# Antibody Fv design against a bacterial carrier domain-containing protein

The starting design is an antibody Fv modelled against a bacterial carrier domain-containing protein, with its heavy chain lying mainly across a helical surface and its light chain along an adjoining loop. All structures and effects here are computed rather than measured, so real binding may differ.

Target sequence: MTREEALAAITKALTETVGSVDGDVTEGTDLVADGMLDSLDSMTFLFELENGLGTKLAAIDEAYEDFRVGALVDIVVQATA

Starting design: VH: QVQLLESGAELARPGASVKLSCKASGYTFATYQMQWVRQRPGQGLEWIGAILPHKGGTRYSQKFKGKATLTADTSSSTASMQLSSLASEDSAVYYCARDTFTLDYWGQGTSVTVSS VL: DIQMTQSPSSLSASLGGKVTITCKANQDVNDDLAWYQHKPGKGPRLLIYYASKLQSGISSRFSGSGSGRDYSFSISNLEPEDAATYYCLQDRKTPVTFGGGTKLEIK

Computed backbone of the complex, before any changes:
Amino acid sequence: MTREEALAAITKALTETVGSVDGDVTEGTDLVADGMLDSLDSMTFLFELENGLGTKLAAIDEAYEDFRVGALVDIVVQATA
Amino acid sequence: QVQLLESGAELARPGASVKLSCKASGYTFATYQMQWVRQRPGQGLEWIGAILPHKGGTRYSQKFKGKATLTADTSSSTASMQLSSLASEDSAVYYCARDTFTLDYWGQGTSVTVSS
Amino acid sequence: DIQMTQSPSSLSASLGGKVTITCKANQDVNDDLAWYQHKPGKGPRLLIYYASKLQSGISSRFSGSGSGRDYSFSISNLEPEDAATYYCLQDRKTPVTFGGGTKLEIK
């Protein structure tokens, strides 16, 4: 999928995790550092993202800590190629 | 040590419902997916679905939508699956399994027998 | 759905020997492939994940290899306790799917 489609999937998973999202989500956004996710919500977010994609994100494990949207887009594009 | 203890064997009539449970210990229950798999007699393994207990998000195999309902209770560290409208083809051993990189720890299985 | 074709369906081997089991997928699973041992009355036990990585606490007599669609699993220096049914699993795409199993008997 394209980077734009990956961003949309990430934004959808974020909305499903936290209900509503204030402001724009861009590749420059860091979901944790910008206060959109805490540690428990980050696990729910990853679950919702994989569920929406229908595919496992092998680069993401229980120790995964990089919630910059650009990094997540990279992972999603690679996993869906 | 991670342990998944499944509920006891079930005997049910066609059309009934049963609820299977899987009690987890030895890890942070809320943050890891619990997956459900069945094995019918003489057949291989079939994936049913998954739940993430923290917010109760679920996903299901298309085959089991409407058949299985997954829930989780974080206060008791227990995942549950309700099977509805039981038929003879639902006779199987049902497993819960924790998901990390893959399904790394499994319960011992719960036998469900549907007989008229 | 991704179909997993596991071969052989059954196999008999001698103590101290080596066996190899294969799984072929009809789509790339990109190393999201695991191997399990299953004995009657017990839950499956994870042996190999990510195609080739040995699970903690599992003997190095078990190994996995392969990529893309074609994966292999081997047991060396067979022991009596290796008698079991072995399964591959892909969890690259939903639904998660399994190979048909290989029943291993030890002579």

Binder residues carry the prefix H: (heavy chain) or L: (light chain), and target residues have none. Numbering is sequential along each chain.

CDR-H2 covers the helical residues Leu40, Asp41, Thr44, Phe47 and Asn51, while CDR-H1 reaches Phe47 and Glu62. CDR-L3 follows the loop from Gly54 to Lys56, where CDR-H3 joins it. This design is the first reference, and a candidate's substitutions are carried forward only if it becomes the new reference.

## 1. H:Thr100→Asp

H:Thr100→Asp is predicted to bind more tightly and becomes the reference. In CDR-H3, the threonine only grazes Glu62, and the aspartate puts a negative charge near that same acidic residue. Like charges ordinarily repel, so the contacts do not explain the gain.

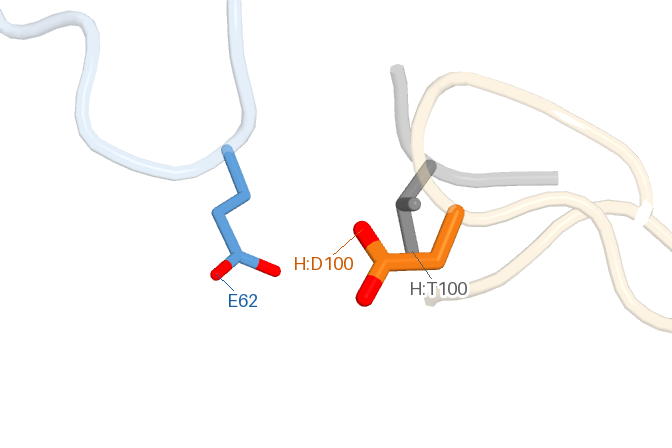
H:Thr100→Asp beside Glu62, with the old side chain in gray, the new one in orange and the target in blue. Each close-up shows one of several predicted models, with close polar atoms joined by dashes; the text follows the consensus of the predictions, so the two can differ.

## 2. H:His54→Ser

With H:His54→Ser, predicted affinity decreases. The CDR-H2 histidine rests against Leu40 and hydrogen bonds to Asp41. The candidate cannot be placed reliably on the target, but serine is probably too short to serve both roles.

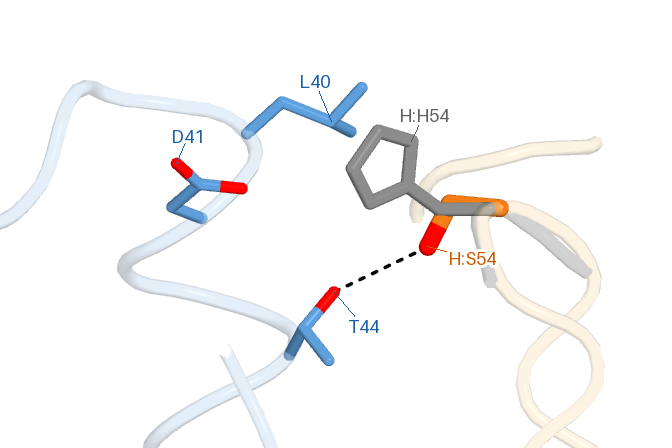
H:His54→Ser with Leu40, Asp41 and Thr44.

## 3. H:Arg59→Thr

H:Arg59→Thr is predicted to be neutral. In CDR-H2, arginine lies against Phe47 and Asn51, whereas threonine hydrogen bonds to Asn51. The polar contact may make up for the lost packing.

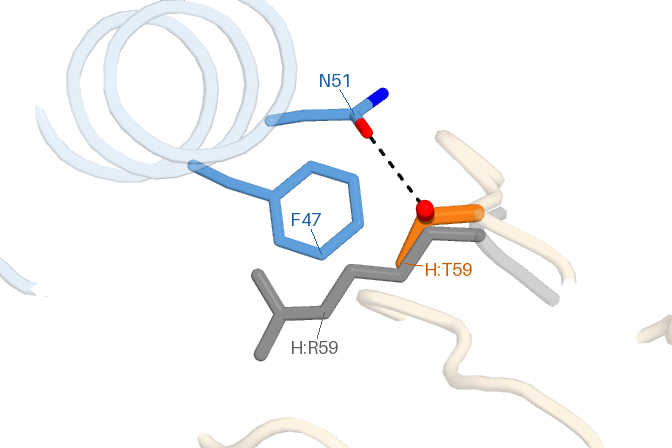
H:Arg59→Thr with Phe47 and Asn51.

## 4. L:Lys93→Tyr

Predicted binding is essentially unchanged by L:Lys93→Tyr. The CDR-L3 lysine skims Gly54 and Thr55. Tyrosine settles against Thr55, and L:Arg92 gains a hydrogen bond to the Lys56 backbone, but these additions seem to count for little.

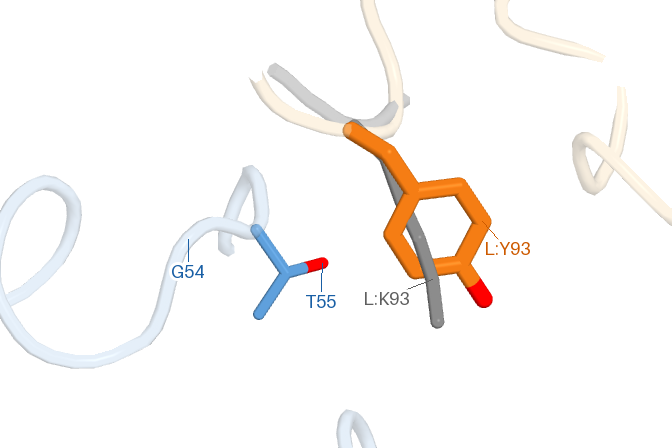
L:Lys93→Tyr beside Gly54 and Thr55.

## 5. H:Phe101→Trp

H:Phe101→Trp leaves predicted affinity about the same. This CDR-H3 position keeps its backbone hydrogen bond to Lys56, while the larger ring shifts its packing from Lys56 to Ala58, Ile60 and Asp61. The salt bridge from L:Asp32 to Lys56 disappears, possibly cancelling any benefit.

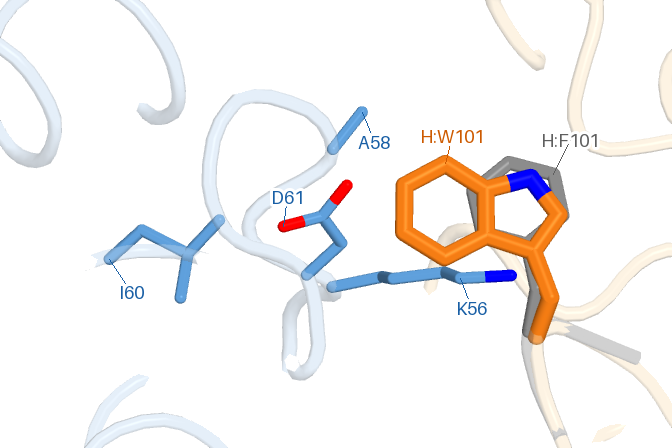
H:Phe101→Trp with Lys56, Ala58, Ile60 and Asp61.

## 6. H:Tyr32→Asp and L:Asp91→Asn

Together, H:Tyr32→Asp and L:Asp91→Asn are predicted to be neutral. In CDR-H1, a hydrogen bond to Glu62 gives way to a nearby like charge. In CDR-L3, the uncharged asparagine loses the salt bridge to Lys56 and hardly reaches it. H:Arg59 gains a hydrogen bond to Asn51, though that does not clearly explain why both losses are tolerated.

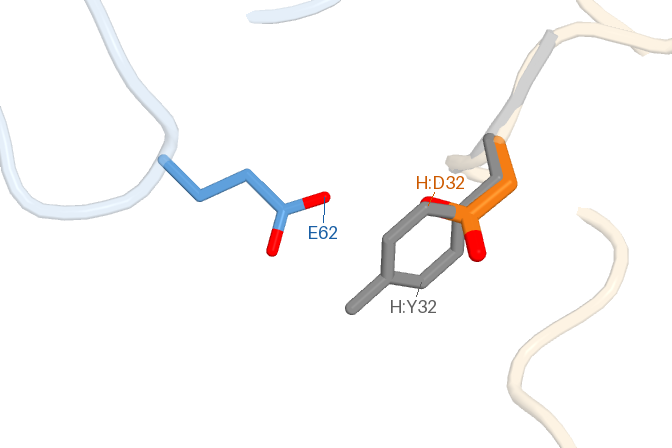
H:Tyr32→Asp beside Glu62.

## 7. L:Arg92→Tyr

L:Arg92→Tyr makes no appreciable difference to predicted binding. Tyrosine replaces a backbone hydrogen bond to Thr55 with packing and adds a hydrogen bond to the Ala79 backbone. The main-chain pairing of this CDR-L3 position with Lys56 persists and may matter more than the side chain.

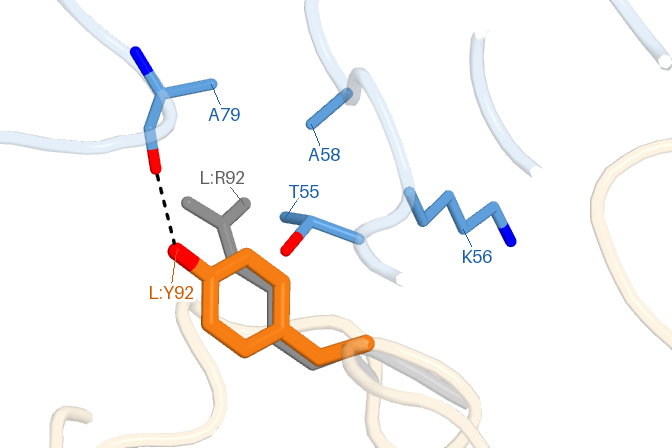
L:Arg92→Tyr with Thr55, Lys56, Ala58 and Ala79.

## 8. L:Arg92→Lys

The L:Arg92→Lys candidate is predicted to bind about as tightly as the reference. Lysine preserves the positive charge and both backbone hydrogen bonds. It adds a bond to the Ala79 backbone, perhaps offset by the loss of the salt bridge between L:Asp32 and Lys56.

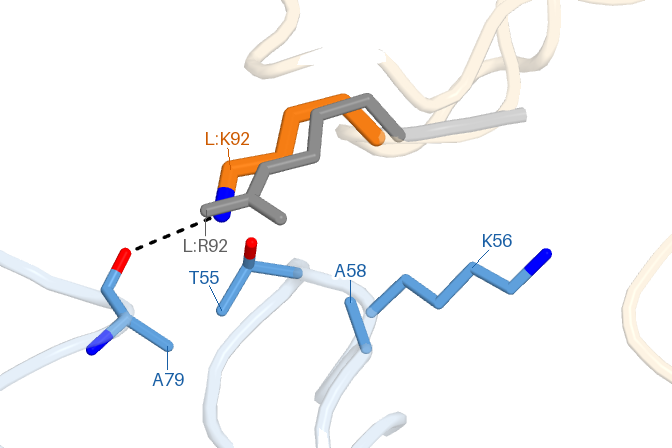
L:Arg92→Lys with Thr55, Lys56, Ala58 and Ala79.

## 9. H:Tyr32→His and L:Asp32→Glu

With H:Tyr32→His and L:Asp32→Glu, predicted binding is improved, and both join H:Asp100 in the reference. Histidine gives up the tyrosine's hydrogen bond to Glu62 and finds no consistent partner. In CDR-L1, the longer glutamate lies against Lys56, where aspartate forms a salt bridge. These contacts offer no obvious reason for the gain, and neither substitution can be credited alone.

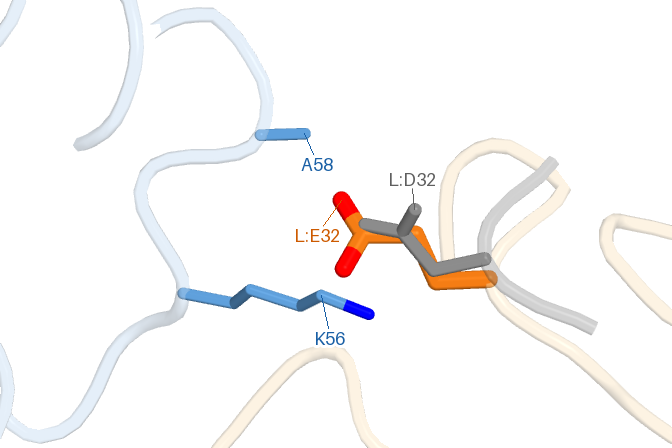
L:Asp32→Glu beside Lys56 and Ala58.

## 10. L:Arg92→His

Predicted affinity holds steady with L:Arg92→His. In the current reference, arginine bonds to Thr55, Lys56 and Ala79. Histidine retains only the main-chain bond with Lys56, suggesting that the other two are dispensable here.

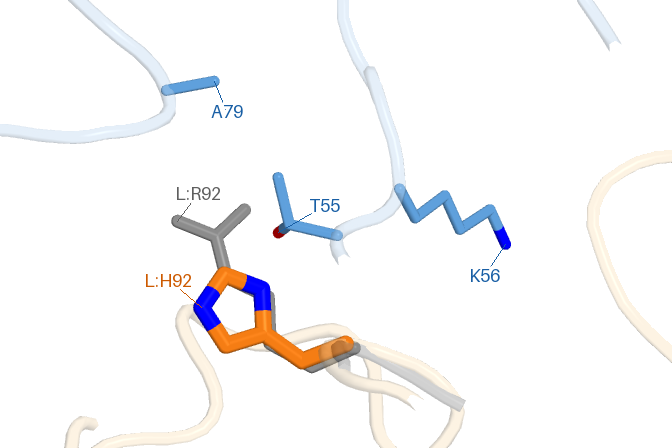
L:Arg92→His with Thr55, Lys56 and Ala79.

## 11. H:Lys55→Tyr and L:Lys93→His

Combining H:Lys55→Tyr with L:Lys93→His makes predicted binding much weaker. The CDR-H2 lysine forms a salt bridge with Asp41, hydrogen bonds to the Thr17 backbone and leans on Thr44. Tyrosine instead lies across Thr44, Phe47 and Glu48, hydrogen bonding to the last. Contacts also vanish between H:Leu52 and Thr44, H:His54 and Asp41, and L:Glu32 and Lys56.

L:His93 stays as peripheral as the lysine it replaces. The heavy-chain substitution is therefore the likelier cause, although the pair does not isolate it.

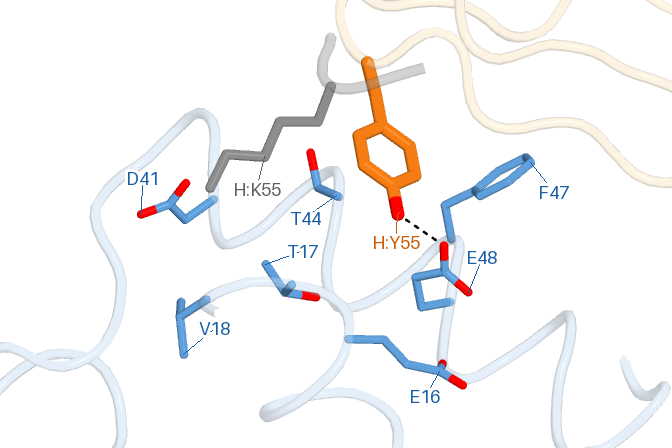
H:Lys55→Tyr with Thr17, Asp41, Thr44, Phe47 and Glu48.

## 12. H:Phe101→Lys and L:Asp91→Arg

H:Phe101→Lys with L:Asp91→Arg is predicted to be strongly deleterious. Both original residues engage Lys56, through a backbone hydrogen bond and a salt bridge respectively. No dependable binding arrangement emerges for the candidate, plausibly because two new positive charges repel that lysine.

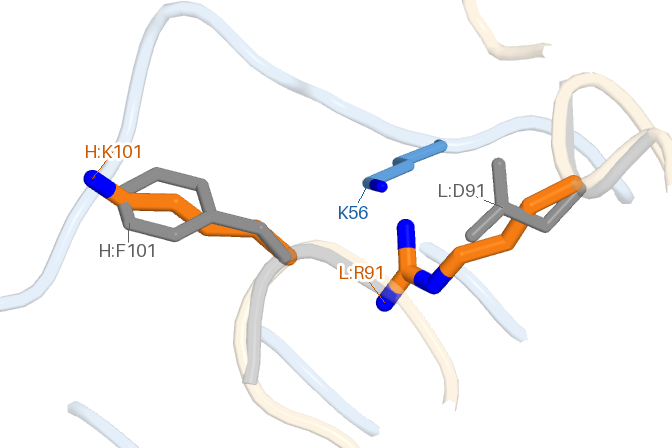
L:Asp91→Arg and H:Phe101→Lys near Lys56, with the candidate overlaid on the reference pose.

## 13. H:Arg59→Tyr

Predicted affinity decreases sharply with H:Arg59→Tyr. Tyrosine still meets Asn51 but loses Phe47. That alone cannot explain the drop, since threonine also loses Phe47 without penalty. The rigid ring may fit poorly here, and it lacks threonine's hydrogen bond to Asn51.

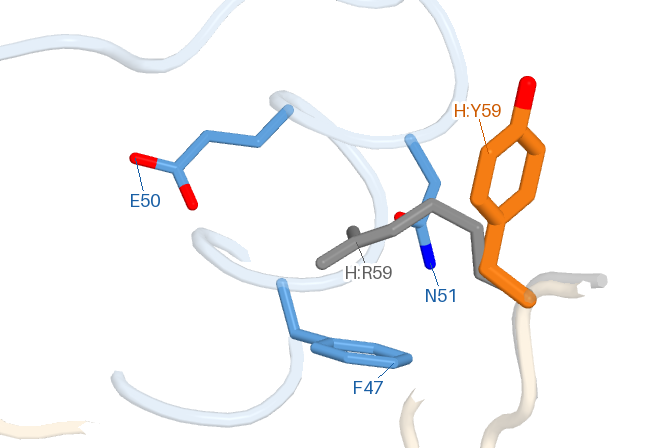
H:Arg59→Tyr with Phe47, Glu50 and Asn51.

## 14. H:Thr31→Ser and L:Arg92→Leu

The candidate carrying H:Thr31→Ser and L:Arg92→Leu is predicted to bind more weakly. Without threonine's methyl group, CDR-H1 packing against Met43 dwindles to a light touch on Leu40 and Met43. Leucine keeps the backbone bonds to Thr55 and Lys56 but loses Ala79, while L:Glu32 gains a salt bridge to Lys56. The tolerance of other L:Arg92 substitutions points toward the serine, but leucine may contribute too.

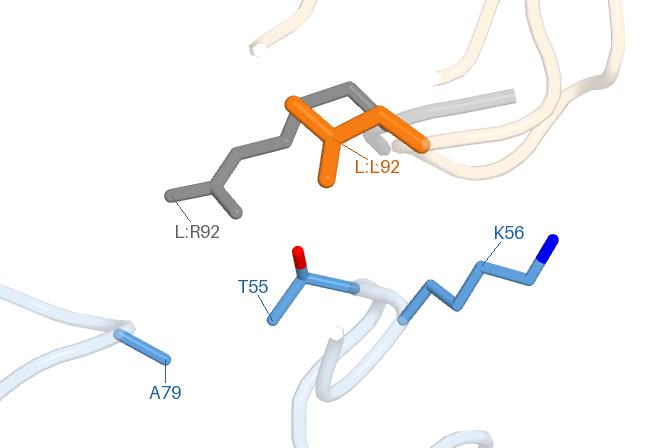
L:Arg92→Leu with Thr55, Lys56 and Ala79.

## 15. H:Gly57→Val and L:Asp91→Tyr

With H:Gly57→Val and L:Asp91→Tyr, predicted binding is greatly reduced. In the reference, the CDR-H2 glycine brushes Phe47 and Glu48, and the aspartate pairs with Lys56. The candidate's placement is uncertain. A branched valine might strain its loop, or tyrosine might crowd Lys56, and the effects cannot be separated.

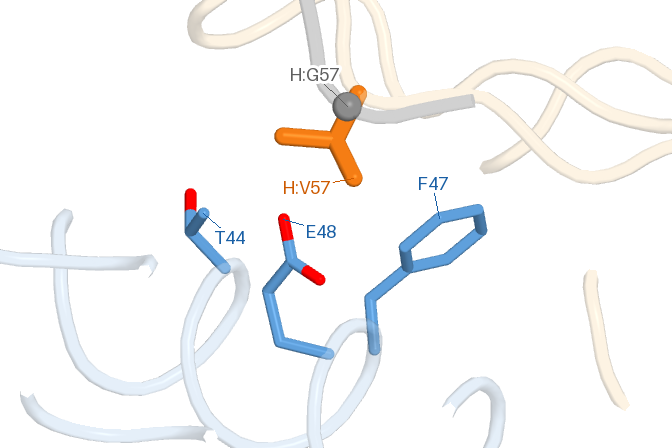
H:Gly57→Val with Thr44, Phe47 and Glu48.

## 16. H:Lys55→Asn

H:Lys55→Asn is predicted to bind far more weakly, and the candidate has no trustworthy modelled pose. Short and uncharged, asparagine cannot form the salt bridge with Asp41 and probably cannot reach the Thr17 backbone. This single substitution supports the suspicion that losing the lysine also harms candidate 11.

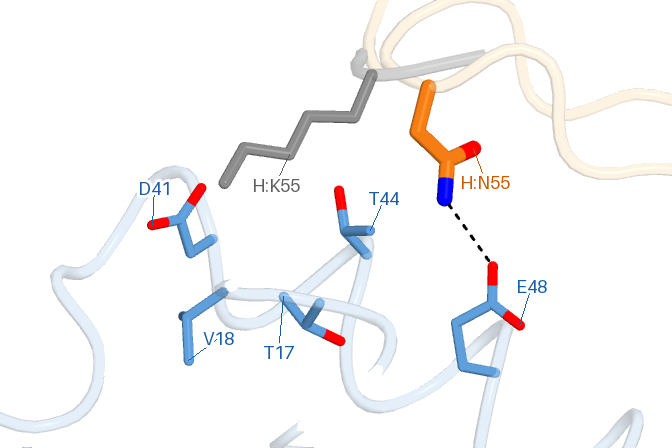
H:Lys55→Asn with Thr17, Val18, Asp41, Thr44 and Glu48.

## 17. L:Arg92→Tyr

Repeated on the current reference, L:Arg92→Tyr is again predicted to be neutral. Tyrosine rests against Thr55 instead of bonding to it and preserves the bonds to Lys56 and Ala79. L:Glu32 gains a salt bridge to Lys56 and L:Lys93 a hydrogen bond to Thr55, perhaps worth little because water competes for such polar groups.

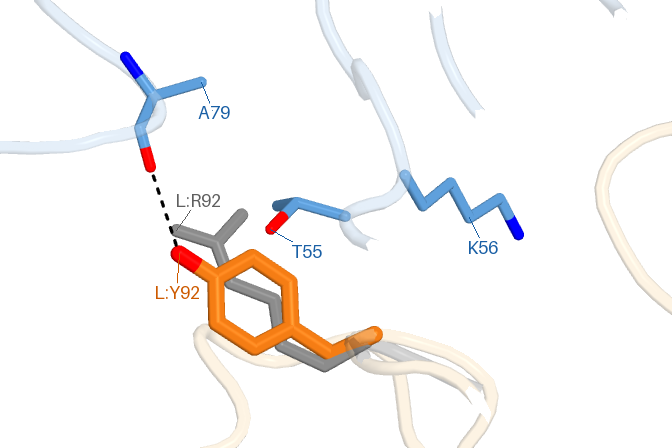
L:Arg92→Tyr with Thr55, Lys56 and Ala79.

## 18. H:Gly57→Pro

With H:Gly57→Pro, predicted affinity increases greatly, and the candidate becomes the reference. Where glycine scarcely meets the helix, proline sits against Thr44, Phe47 and Glu48, and H:Ala50 also comes into contact with Phe47. The ring probably fills spare space, and its restricted backbone may hold CDR-H2 in a suitable shape.

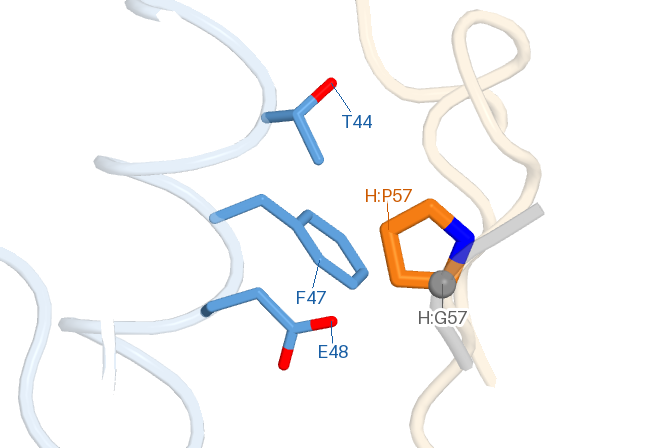
H:Gly57→Pro with Thr44, Phe47 and Glu48.

## The final design

Candidate 18 is the best overall and is predicted to bind far more tightly than the start. It carries H:Tyr32→His, H:Gly57→Pro, H:Thr100→Asp and L:Asp32→Glu. In its confidently modelled interface, H:His32 now hydrogen bonds to Glu62, H:Arg59 forms a salt bridge with Glu50, and both H:Arg59 and the H:Thr58 backbone hydrogen bond to Asn51.

Final design: VH: QVQLLESGAELARPGASVKLSCKASGYTFATHQMQWVRQRPGQGLEWIGAILPHKGPTRYSQKFKGKATLTADTSSSTASMQLSSLASEDSAVYYCARDDFTLDYWGQGTSVTVSS VL: DIQMTQSPSSLSASLGGKVTITCKANQDVNDELAWYQHKPGKGPRLLIYYASKLQSGISSRFSGSGSGRDYSFSISNLEPEDAATYYCLQDRKTPVTFGGGTKLEIK

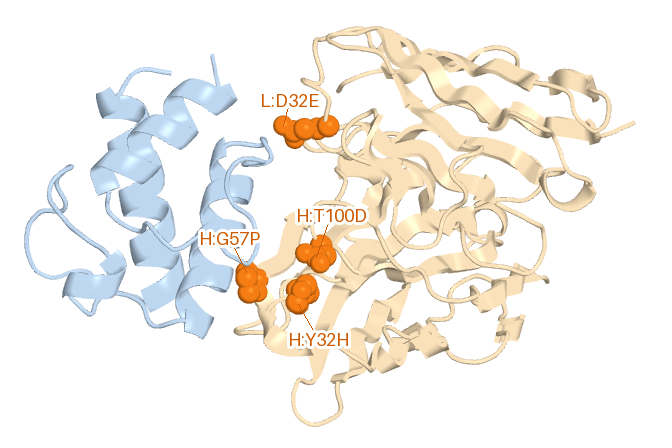
The final complex, with the target in pale blue, the binder in pale orange and the side chains that differ from the start as orange spheres.

## What this target wants from a binder

The predictions favor a close fit between CDR-H2 and the helical surface. H:Lys55 supplies a long, positive side chain for Asp41 and the Thr17 backbone, H:His54 a polar ring for Leu40 and Asp41, and H:Pro57 compact nonpolar packing alongside H:Leu52 at Thr44 and Phe47. Arginine or threonine suits H:59. Keeping H:Thr31 against Met43 looks prudent, though the evidence comes from a paired change.

Along the target loop, the predictions favor preserving the backbone bonds to Gly54 and Lys56, with latitude in the side chains. L:92 accepts arginine, lysine, histidine or tyrosine, H:101 accepts phenylalanine or tryptophan, and L:91 accepts aspartate or, in one pairing, asparagine. H:Asp100 and the combination of H:His32 with L:Glu32 are favored without a clear structural reason.

The changes predicted to be worth avoiding are replacing H:Lys55, shrinking H:His54 to serine and placing tyrosine at H:59. Paired substitutions also caution against adding positive charges around Lys56 and against combining H:Val57 with L:Tyr91.